Biochemist: Which surface does this antibody Fv cover on its target, a bacterial toxin? Both are numbered sequentially along each chain, not by an antibody convention.

Target: MDPVILGSARKHGISDDDMLHAYRNPIRVFDLDDLIMLVGPDESARLVEIGVAGSEGVDFIVHAMTARRRFLE

Starting design: VH: QVQLQESGPGLVKPSQTLSLTCSFSGFSLSALGMEVGWIRQPSGKGLEWLAHIDYADDKDYNPSLKSRLTISKDTSKNQVSLKITSVTAADTAVYFCAHDSLRSLDRYYWGQGTLVTVSS VL: DIQMTQSTSSLSASVGDRVTITCRASQSIRKDLNWYQQKPGKAVKLLIYYASYLGSGVPSRFSGSGSGTDYTLTISSLQQEDFATYFCQQDYSLPLTFGQGTKLEIK

The predicted pose of the binder on its target:
């Protein structure tokens, strides 16, 4: 099921295609209660962090940017 | 349980710097996905977004005002500050801070606002 | 900047009425539209996000619809507590921008 991408996710300049690539190919997953943070590659193999929140059976991408050190170790 | 409260000087003279503080409780701005922003409403006018700052110290500014705005946070005090330099009568407004949580799509919380008047 | 227009600044209605408030964007915002409720002396409350999803604790009599440039908020059976000012806001691109508001008053 494809996620819905919100405007909050676009403010750091990650394209929709890059967000979706990382969403579908996570290498790390952090469960933060109401939010799941995924770390995965964009289409150029750079690591991005993707914040995902669920509502009414739909996944929303609410945050995306170049992965920060706290999510890489 | 989330609460935000704006504080400001009430009255500022033209050309001075306006300093605003948002004090909040019920969340920490150091926690992943937390964001605080500023919006203003001039009398008889619509809402105007000014700036955001998030948990990672990422900042966004309204480009029409960017040269005059500085947003900052003090995570240990649960505070976010906004400075607007070189104020004029056009900066007279009610100023709101607001919390957006990436952890919950369905909850946006605003303070009650603080009036700032720029008067010579 | 994306301009948001609420063509009606004020509406009068009675308890039990069906009310529709409209909002138009100057370009497509792909459903990245929120609706807020503002009452004097109270915190602004999120009603609808992404054009049609209900905010937390929002009664089911509120609904939103629309796509592209044209969006609506509907209150199916107006209650006493629904008299307020309603704003749309686009979240598609920075700067974030708001409609001018529609004040809903008791007839």
């Amino acid at each position: 099921m494809d996620p819905v991408i919100l405007g909050s996710a676009r403010k750091h300049g990650i394209s929709d295609d890059d967000m979706l690539h990382a969403y579908r190919n996570p290498i790390r997953v952090f469960d933060l209660d109401d939010l799941i943070m995924l770390v995965g590659p964009d289409e150029s193999a750079r690591l991005v962090e993707i914040g995902v929140a669920g509502s009414e059976g739909v996944d929303f991408i609410v945050h995306a940017m170049t992965a920060r050190r706290r999510f890489l170790e | 349980q989330v609460q935000l409260q704006e504080s400001g000087p009430g009255l500022v003279k033209p050309s001075q710097t306006l300093s605003l503080t948002c004090s909040f409780s019920g969340f920490s701005l150091s926690a992943l996905g937390m964001e605080v922003g500023w919006i203003r409403q001039p009398s008889g006018k619509g809402l105007e977004w000014l700036a955001h700052i998030d948990y990672a110290d990422d900042k966004d500014y309204n480009p029409s005002l960017k040269s005059r705005l500085t947003i900052s946070k003090d995570t240990s005090k649960n505070q976010v500050s906004l400075k607007i330099t070189s104020v004029t009568a056009a900066d007279t407004a009610v100023y709101f801070c607001a919390h957006d949580s990436l952890r919950s799509l369905d909850r946006y919380y605003w303070g009650q606002g603080t009036l700032v008047t720029v008067s010579s | 900047d994306i301009q948001m227009t609420q063509s009606t600044s004020s509406l009068s209605a009675s308890v039990g009425d069906r009310v529709t408030i409209t909002c138009r964007a100057s370009q497509s915002i792909r459903k990245d539209l929120n609706w807020y409720q503002q009452k004097p002396g109270k915190a602004v409350k999120l009603l609808i996000y992404y054009a049609s999803y209900l905010g937390s604790g929002v009664p089911s009599r509120f609904s939103g619809s629309g796509s592209g440039t044209d969006y609506t908020l509907t209150i199916s059976s107006l209650q006493q507590e629904d008299f307020a000012t309603y704003f749309c806001q686009q979240d598609y691109s920075l700067p974030l921008t708001f409609g001018q508001g529609t004040k809903l008053e008791i007839k």

Structural biologist: It covers a face of strands and the helices and loops around it. Every structure here, and every verdict on stronger, weaker or unchanged binding, is computed rather than measured.

The target's strands present a hydrophobic patch of Val4, Leu6 and Phe60, which lies under light-chain tyrosines. The heavy chain's CDR-H3 runs from that patch across target Val62 and His63 to the loop carrying Asp34 and Leu35. Along a polar edge, the target offers Arg10, Lys11, His12 and Asp16.

Biochemist: Each step builds on the best design so far, the template. Is binding enhanced by heavy-chain A56Q + light-chain Y49N?

Structural biologist: No, it is predicted to be diminished. Heavy-chain Ala56, in CDR-H2, only grazes target Arg68, while light-chain Tyr49, in the framework, hydrogen-bonds to target Ser55 and rests against Phe60. The shorter asparagine may reach neither, but the variant has no reliable pose, and the substitutions cannot be judged separately. Neither is kept.

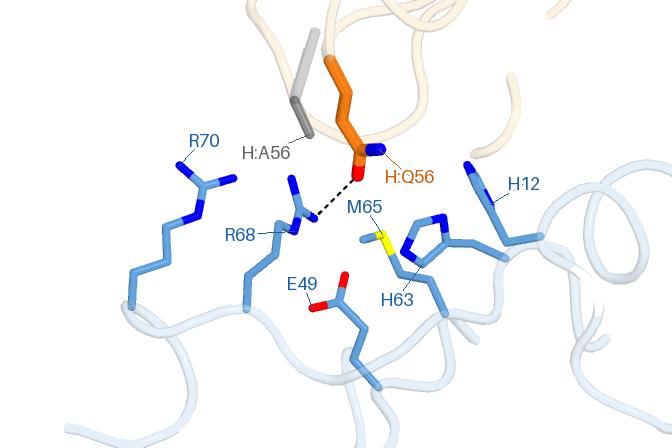
Heavy-chain A56Q, with the old side chain gray, the new one orange and target residues, including His63, Met65 and Arg68, blue. The close-ups each come from a single predicted structure, whose polar contacts are dashed; the discussion ignores those that don't recur across predictions.

Biochemist: Suppose I say heavy-chain A56W would impair recognition of the target. True?

Structural biologist: Not true; predicted recognition stays about steady. Where alanine hardly reaches target Arg68, tryptophan lies against His63, Met65 and Arg68. Meanwhile heavy-chain Leu102 loses its packing on target His63, so the gain and loss may cancel. There seems to be room for a large ring, but the template keeps alanine.

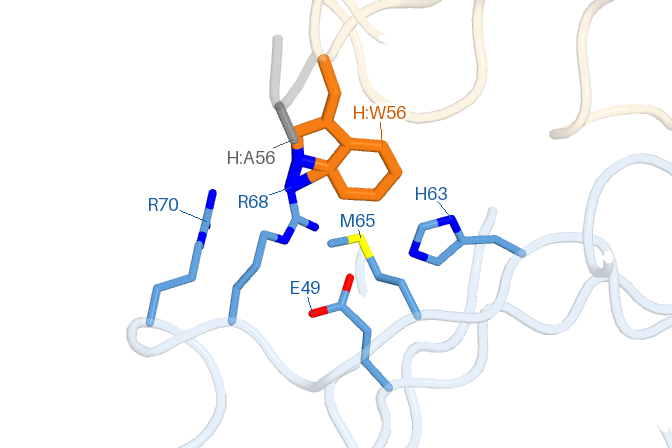
Heavy-chain A56W with target Glu49, His63, Met65, Arg68 and Arg70.

Biochemist: Is binding lost with light-chain Y50M?

Structural biologist: Yes, computed binding declines. Light-chain Tyr50, in CDR-L2, covers target Val4, Leu6 and Phe60. Methionine is hydrophobic too, but a flexible chain probably replaces a broad, flat ring poorly on these strands. Its own placement is uncertain, and tyrosine stays.

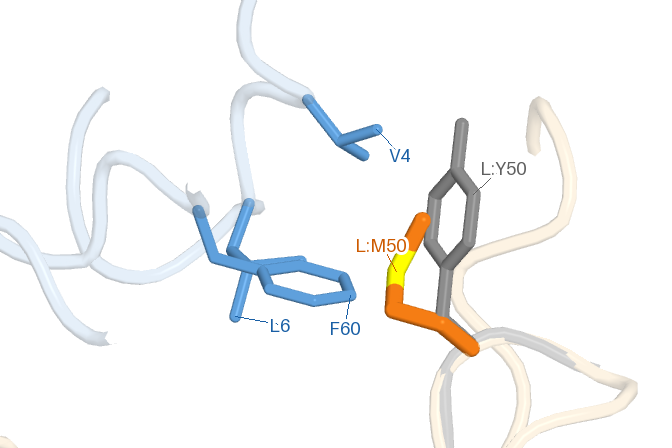
Light-chain Y50M with target Val4, Leu6 and Phe60.

Biochemist: Take the claim that heavy-chain L102Y makes a better binder than the template. Agree or disagree?

Structural biologist: Disagree; the prediction is about equal. This CDR-H3 leucine sits against target Val62 and His63, and tyrosine retains only Val62. Elsewhere, light-chain Tyr53 gains packing on target Glu56, while light-chain Asp32 loses its salt bridge to target Arg10. The larger side chain appears to trade contacts for no net benefit, so leucine remains.

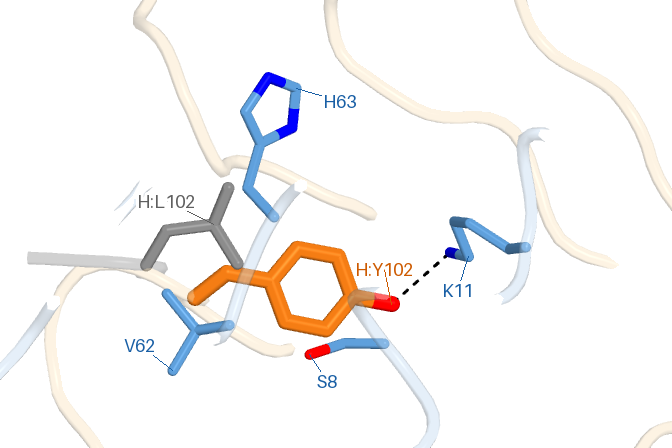
Heavy-chain L102Y with target Ser8, Lys11, Val62 and His63.

Biochemist: Does heavy-chain D58V + light-chain Y50L enhance binding?

Structural biologist: No, modelled binding is diminished, and both are dropped. Heavy-chain Asp58, in CDR-H2, touches target His12 and hydrogen-bonds to it, which a valine side chain cannot do. Leucine also removes the light-chain ring from the target's hydrophobic patch. Either could be costly, but there is no trustworthy pose to show the new contacts.

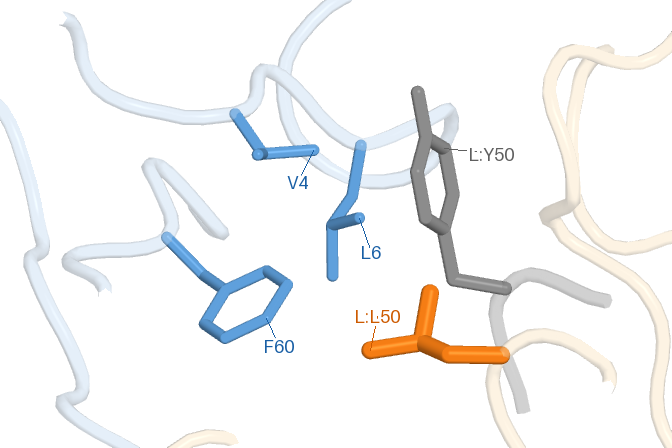
Light-chain Y50L with target Val4, Leu6 and Phe60.

Biochemist: Heavy-chain D58H + light-chain D32S would impair recognition. Is that true?

Structural biologist: Not true; recognition is expected to hold roughly steady, and the template is unchanged. Light-chain Asp32, in CDR-L1, hydrogen-bonds to the backbone of target Gly7 and pairs with Arg10, while heavy-chain Asp58 bonds to target His12. Serine and histidine can both hydrogen-bond, which might explain the tolerance, though the variant's geometry is too uncertain to confirm it.

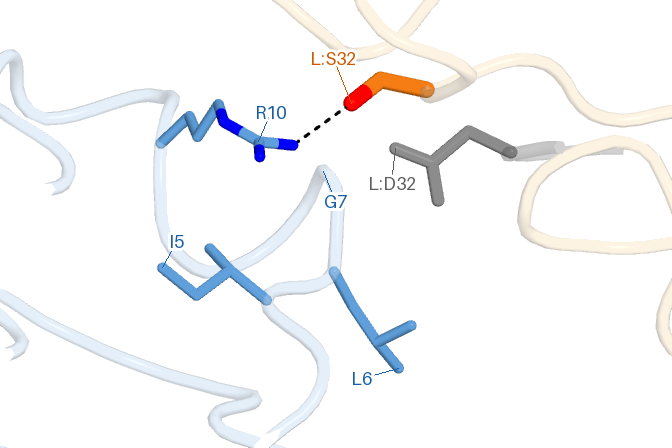
Light-chain D32S with target Ile5, Leu6, Gly7 and Arg10.

Biochemist: Do we lose binding with heavy-chain D58L alone?

Structural biologist: Yes, predicted binding declines, so aspartate stays. Leucine cannot be placed with confidence, but its side chain has no way to keep the hydrogen bond to target His12. Since the valine variant also fares worse and the histidine variant holds level, I infer that polarity matters here, although each of those carries another substitution.

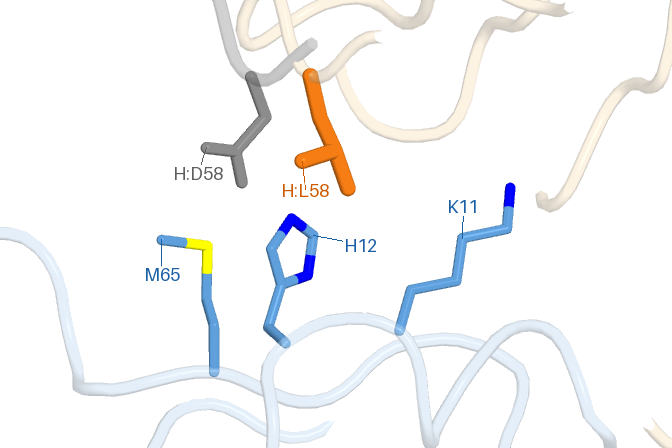
Heavy-chain D58L with target Lys11, His12 and Met65.

Biochemist: Would you agree that heavy-chain R103W + light-chain Y50V binds better than the template?

Structural biologist: I disagree; it is predicted to bind worse and is set aside. Heavy-chain Arg103, in CDR-H3, lies along target Asp34 and Leu35. Tryptophan removes a positive charge beside that acidic loop, and valine shrinks the light-chain cover over target Val4, Leu6 and Phe60. The new contacts are unresolved, and losing the tyrosine could account for the result by itself.

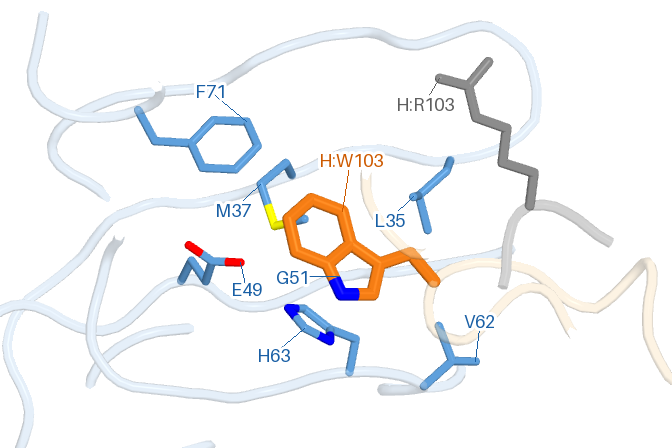
Heavy-chain R103W, laid onto the template's pose, with target residues including Leu35, Met37, Val62 and Phe71.

Biochemist: Is binding enhanced by light-chain D32N?

Structural biologist: No, it is essentially unaltered in the prediction, and aspartate is retained. Asparagine gives up the charge that pairs with target Arg10 but could still bond to the Gly7 backbone, although no dependable pose shows this. Together with the serine variant, it suggests that the salt bridge contributes little.

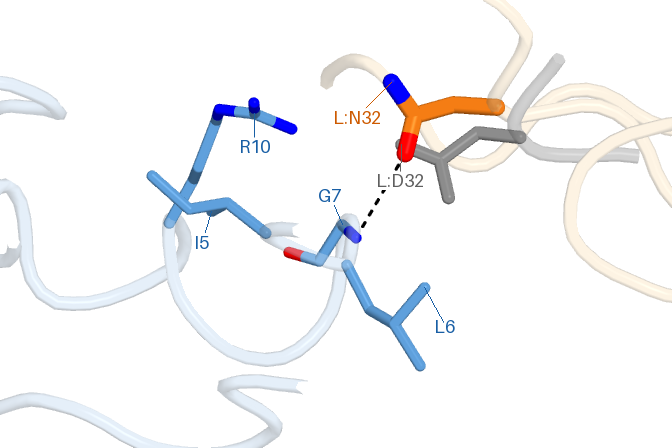
Light-chain D32N with target Ile5, Leu6, Gly7 and Arg10.

Biochemist: True or not: heavy-chain L102N + light-chain Y53E would impair recognition?

Structural biologist: True, modelled recognition is impaired, and neither goes forward. Heavy-chain Leu102 meets target Val62 and His63, and light-chain Tyr53, in CDR-L2, leans on target Phe60. Polar or charged replacements plausibly suit this largely hydrophobic surface less well. The variant's pose is uncertain, and I cannot say which substitution matters more.

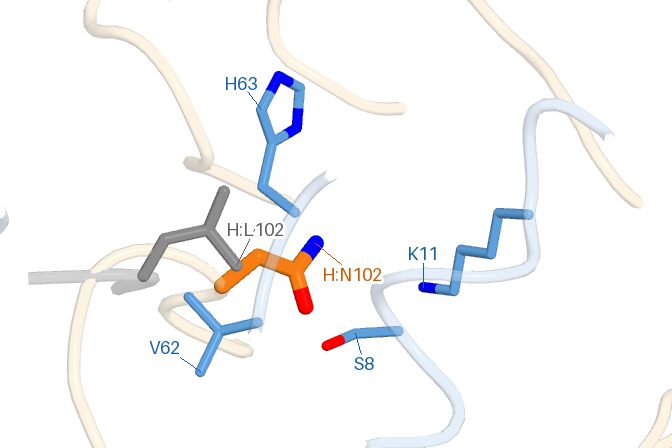
Heavy-chain L102N with target Ser8, Lys11, Val62 and His63.

Biochemist: Is binding lost with light-chain D91A?

Structural biologist: No, a gain is predicted, and this becomes the template. Light-chain Asp91, in CDR-L3, just brushes target Gly7 and Ser8, and alanine brushes only Gly7. Elsewhere, heavy-chain Asp54 gains a salt bridge to target Lys11, and light-chain Tyr53 meets target Glu56. Light-chain Asp32 loses its bridge to target Arg10, and light-chain Tyr49 its packing on target Phe60.

A carboxylate is costly to shield from water when it has no good partner, so removing this one may be what helps.

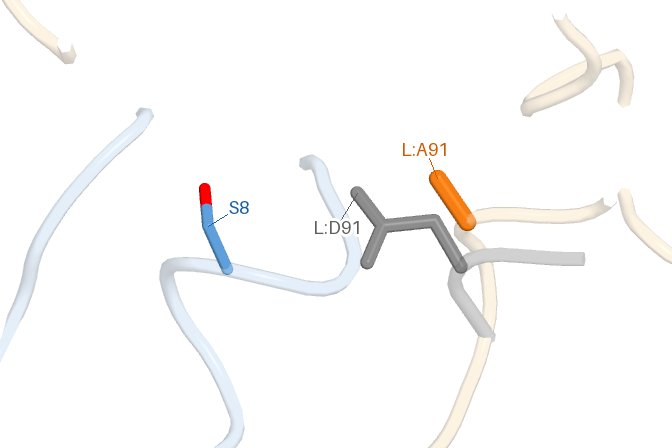
Light-chain D91A with target Ser8.

Biochemist: Consider the claim that heavy-chain L32I + S104H binds better than this template. Agree or disagree?

Structural biologist: Agree; it is predicted to bind far better, and both are carried forward. In the template, heavy-chain Leu32 of CDR-H1 contacts target Leu32 and Phe71, whereas isoleucine contacts target Leu32 and Arg70. Heavy-chain Ser104, in CDR-H3, has no consistent contact, but histidine reaches target Asp34, packing against it and forming a hydrogen bond.

Its neighbours engage further too. Heavy-chain Arg103 bonds to the backbone of target Asp33 and settles against Asp34, and heavy-chain Leu105 reaches target Leu6. In exchange, heavy-chain Glu35 and Asp54 lose their salt bridges to target Lys11, and heavy-chain Tyr55 loses its hydrogen bond to target His63. A closer fit to the acidic loop is an appealing explanation, but neither substitution appears alone, so the credit belongs to the pair.

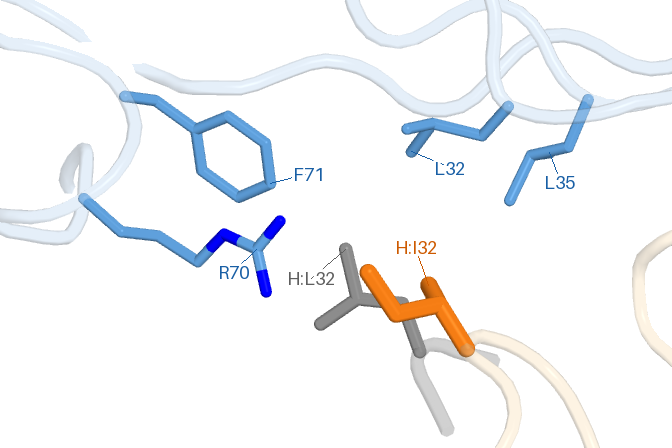
Heavy-chain L32I with target Leu32, Leu35, Arg70 and Phe71.

Biochemist: Does heavy-chain A31T enhance binding?

Structural biologist: Yes, computed binding is enhanced, and threonine joins the template. Neither residue at this CDR-H1 position makes a lasting contact with the target, although heavy-chain Arg103 gains packing on target Leu32. The effect may be indirect, through loop shape; the contacts do not settle it.

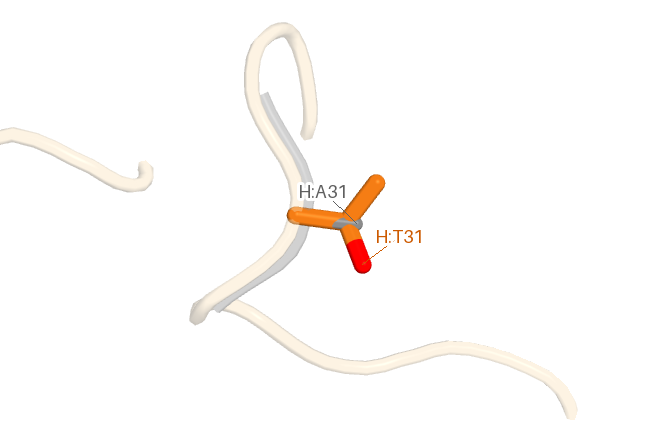
Heavy-chain A31T, with no target residue close enough to be drawn.

Biochemist: Heavy-chain Y108E would impair recognition. True?

Structural biologist: Not true; predicted recognition is about the same. Neither tyrosine nor glutamate steadily touches the target from this part of CDR-H3, which probably explains why such different chemistry is tolerated. The template keeps tyrosine.

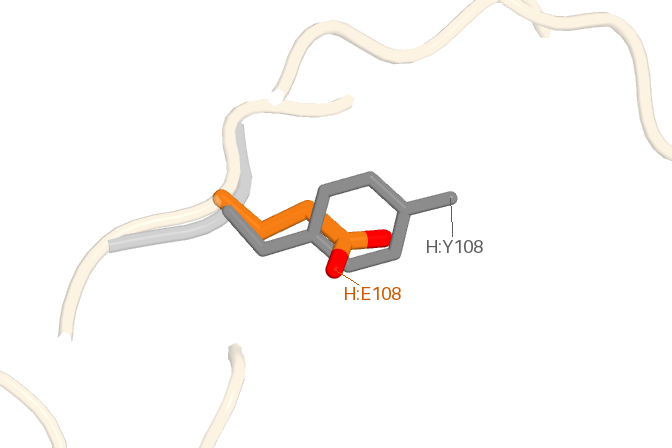
Heavy-chain Y108E, with no target residue near enough to show.

Biochemist: Is binding lost with light-chain Y49R?

Structural biologist: Yes, predicted binding falls sharply, so tyrosine stays. Light-chain Tyr49 hydrogen-bonds to target Ser55, whereas arginine finds no stable partner on the target. Heavy-chain Ile32 also loses its contact with target Arg70. The earlier variant with asparagine here fares worse too, so I suspect the rigid ring is useful for holding a hydroxyl at target Ser55. A flexible, charged side chain may also sit poorly beside the hydrophobic patch.

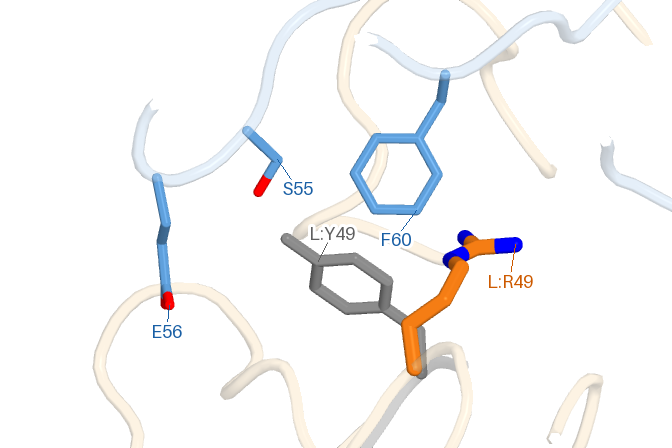
Light-chain Y49R with target Ser55, Glu56 and Phe60.

Biochemist: Which design comes out best overall?

Structural biologist: The one carrying heavy-chain A31T + L32I + S104H and light-chain D91A. It is predicted to bind far better than the starting design, and its interface is modelled with confidence.

Final design: VH: QVQLQESGPGLVKPSQTLSLTCSFSGFSLSTIGMEVGWIRQPSGKGLEWLAHIDYADDKDYNPSLKSRLTISKDTSKNQVSLKITSVTAADTAVYFCAHDSLRHLDRYYWGQGTLVTVSS VL: DIQMTQSTSSLSASVGDRVTITCRASQSIRKDLNWYQQKPGKAVKLLIYYASYLGSGVPSRFSGSGSGTDYTLTISSLQQEDFATYFCQQAYSLPLTFGQGTKLEIK

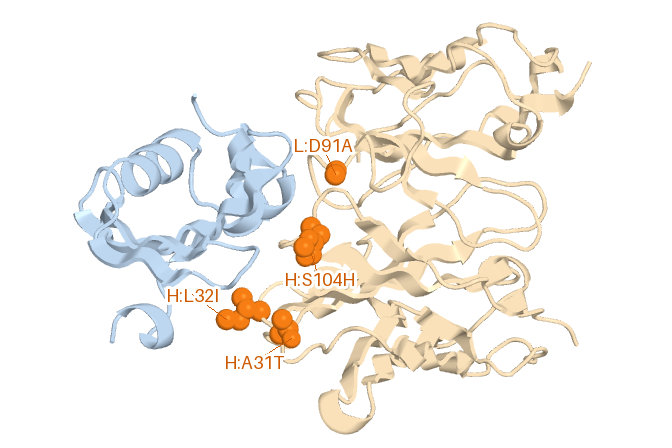
The whole final complex, with the target pale blue, the binder pale orange and the side chains that differ from the start as orange spheres.

Biochemist: So what does this target want from a binder?

Structural biologist: The predictions favor aromatic and aliphatic cover for its strands. Light-chain Tyr50 lies over target Val4, Leu6 and Phe60, light-chain Tyr53 meets target Glu56, Val58 and Phe60, and light-chain Tyr49 bonds to target Ser55. Heavy-chain Leu102 and Leu105 together cover target Leu6, Phe60, Val62 and His63.

At the acidic loop, they favor side chains that both pack and hydrogen-bond. In the final model, heavy-chain His104 engages target Asp34, and heavy-chain Arg103 lies along the loop, now bonding to the backbone of target Leu32. Heavy-chain Ile32 packs alongside, with threonine preferred to alanine just before it. The edges suit polar partners: heavy-chain Asp58 and Asp60 pair with target Lys11, that same Asp58 bonds to target His12, and heavy-chain Tyr55 bonds to target Arg68. Light-chain position 91 does better with a small, neutral alanine than with aspartate.

The predictions argue against replacing light-chain Tyr49 or Tyr50, against an aliphatic residue at heavy-chain position 58, and against putting asparagine at heavy-chain 102 together with glutamate at light-chain 53. Extra bulk at heavy-chain positions 56 and 102 brings no expected gain.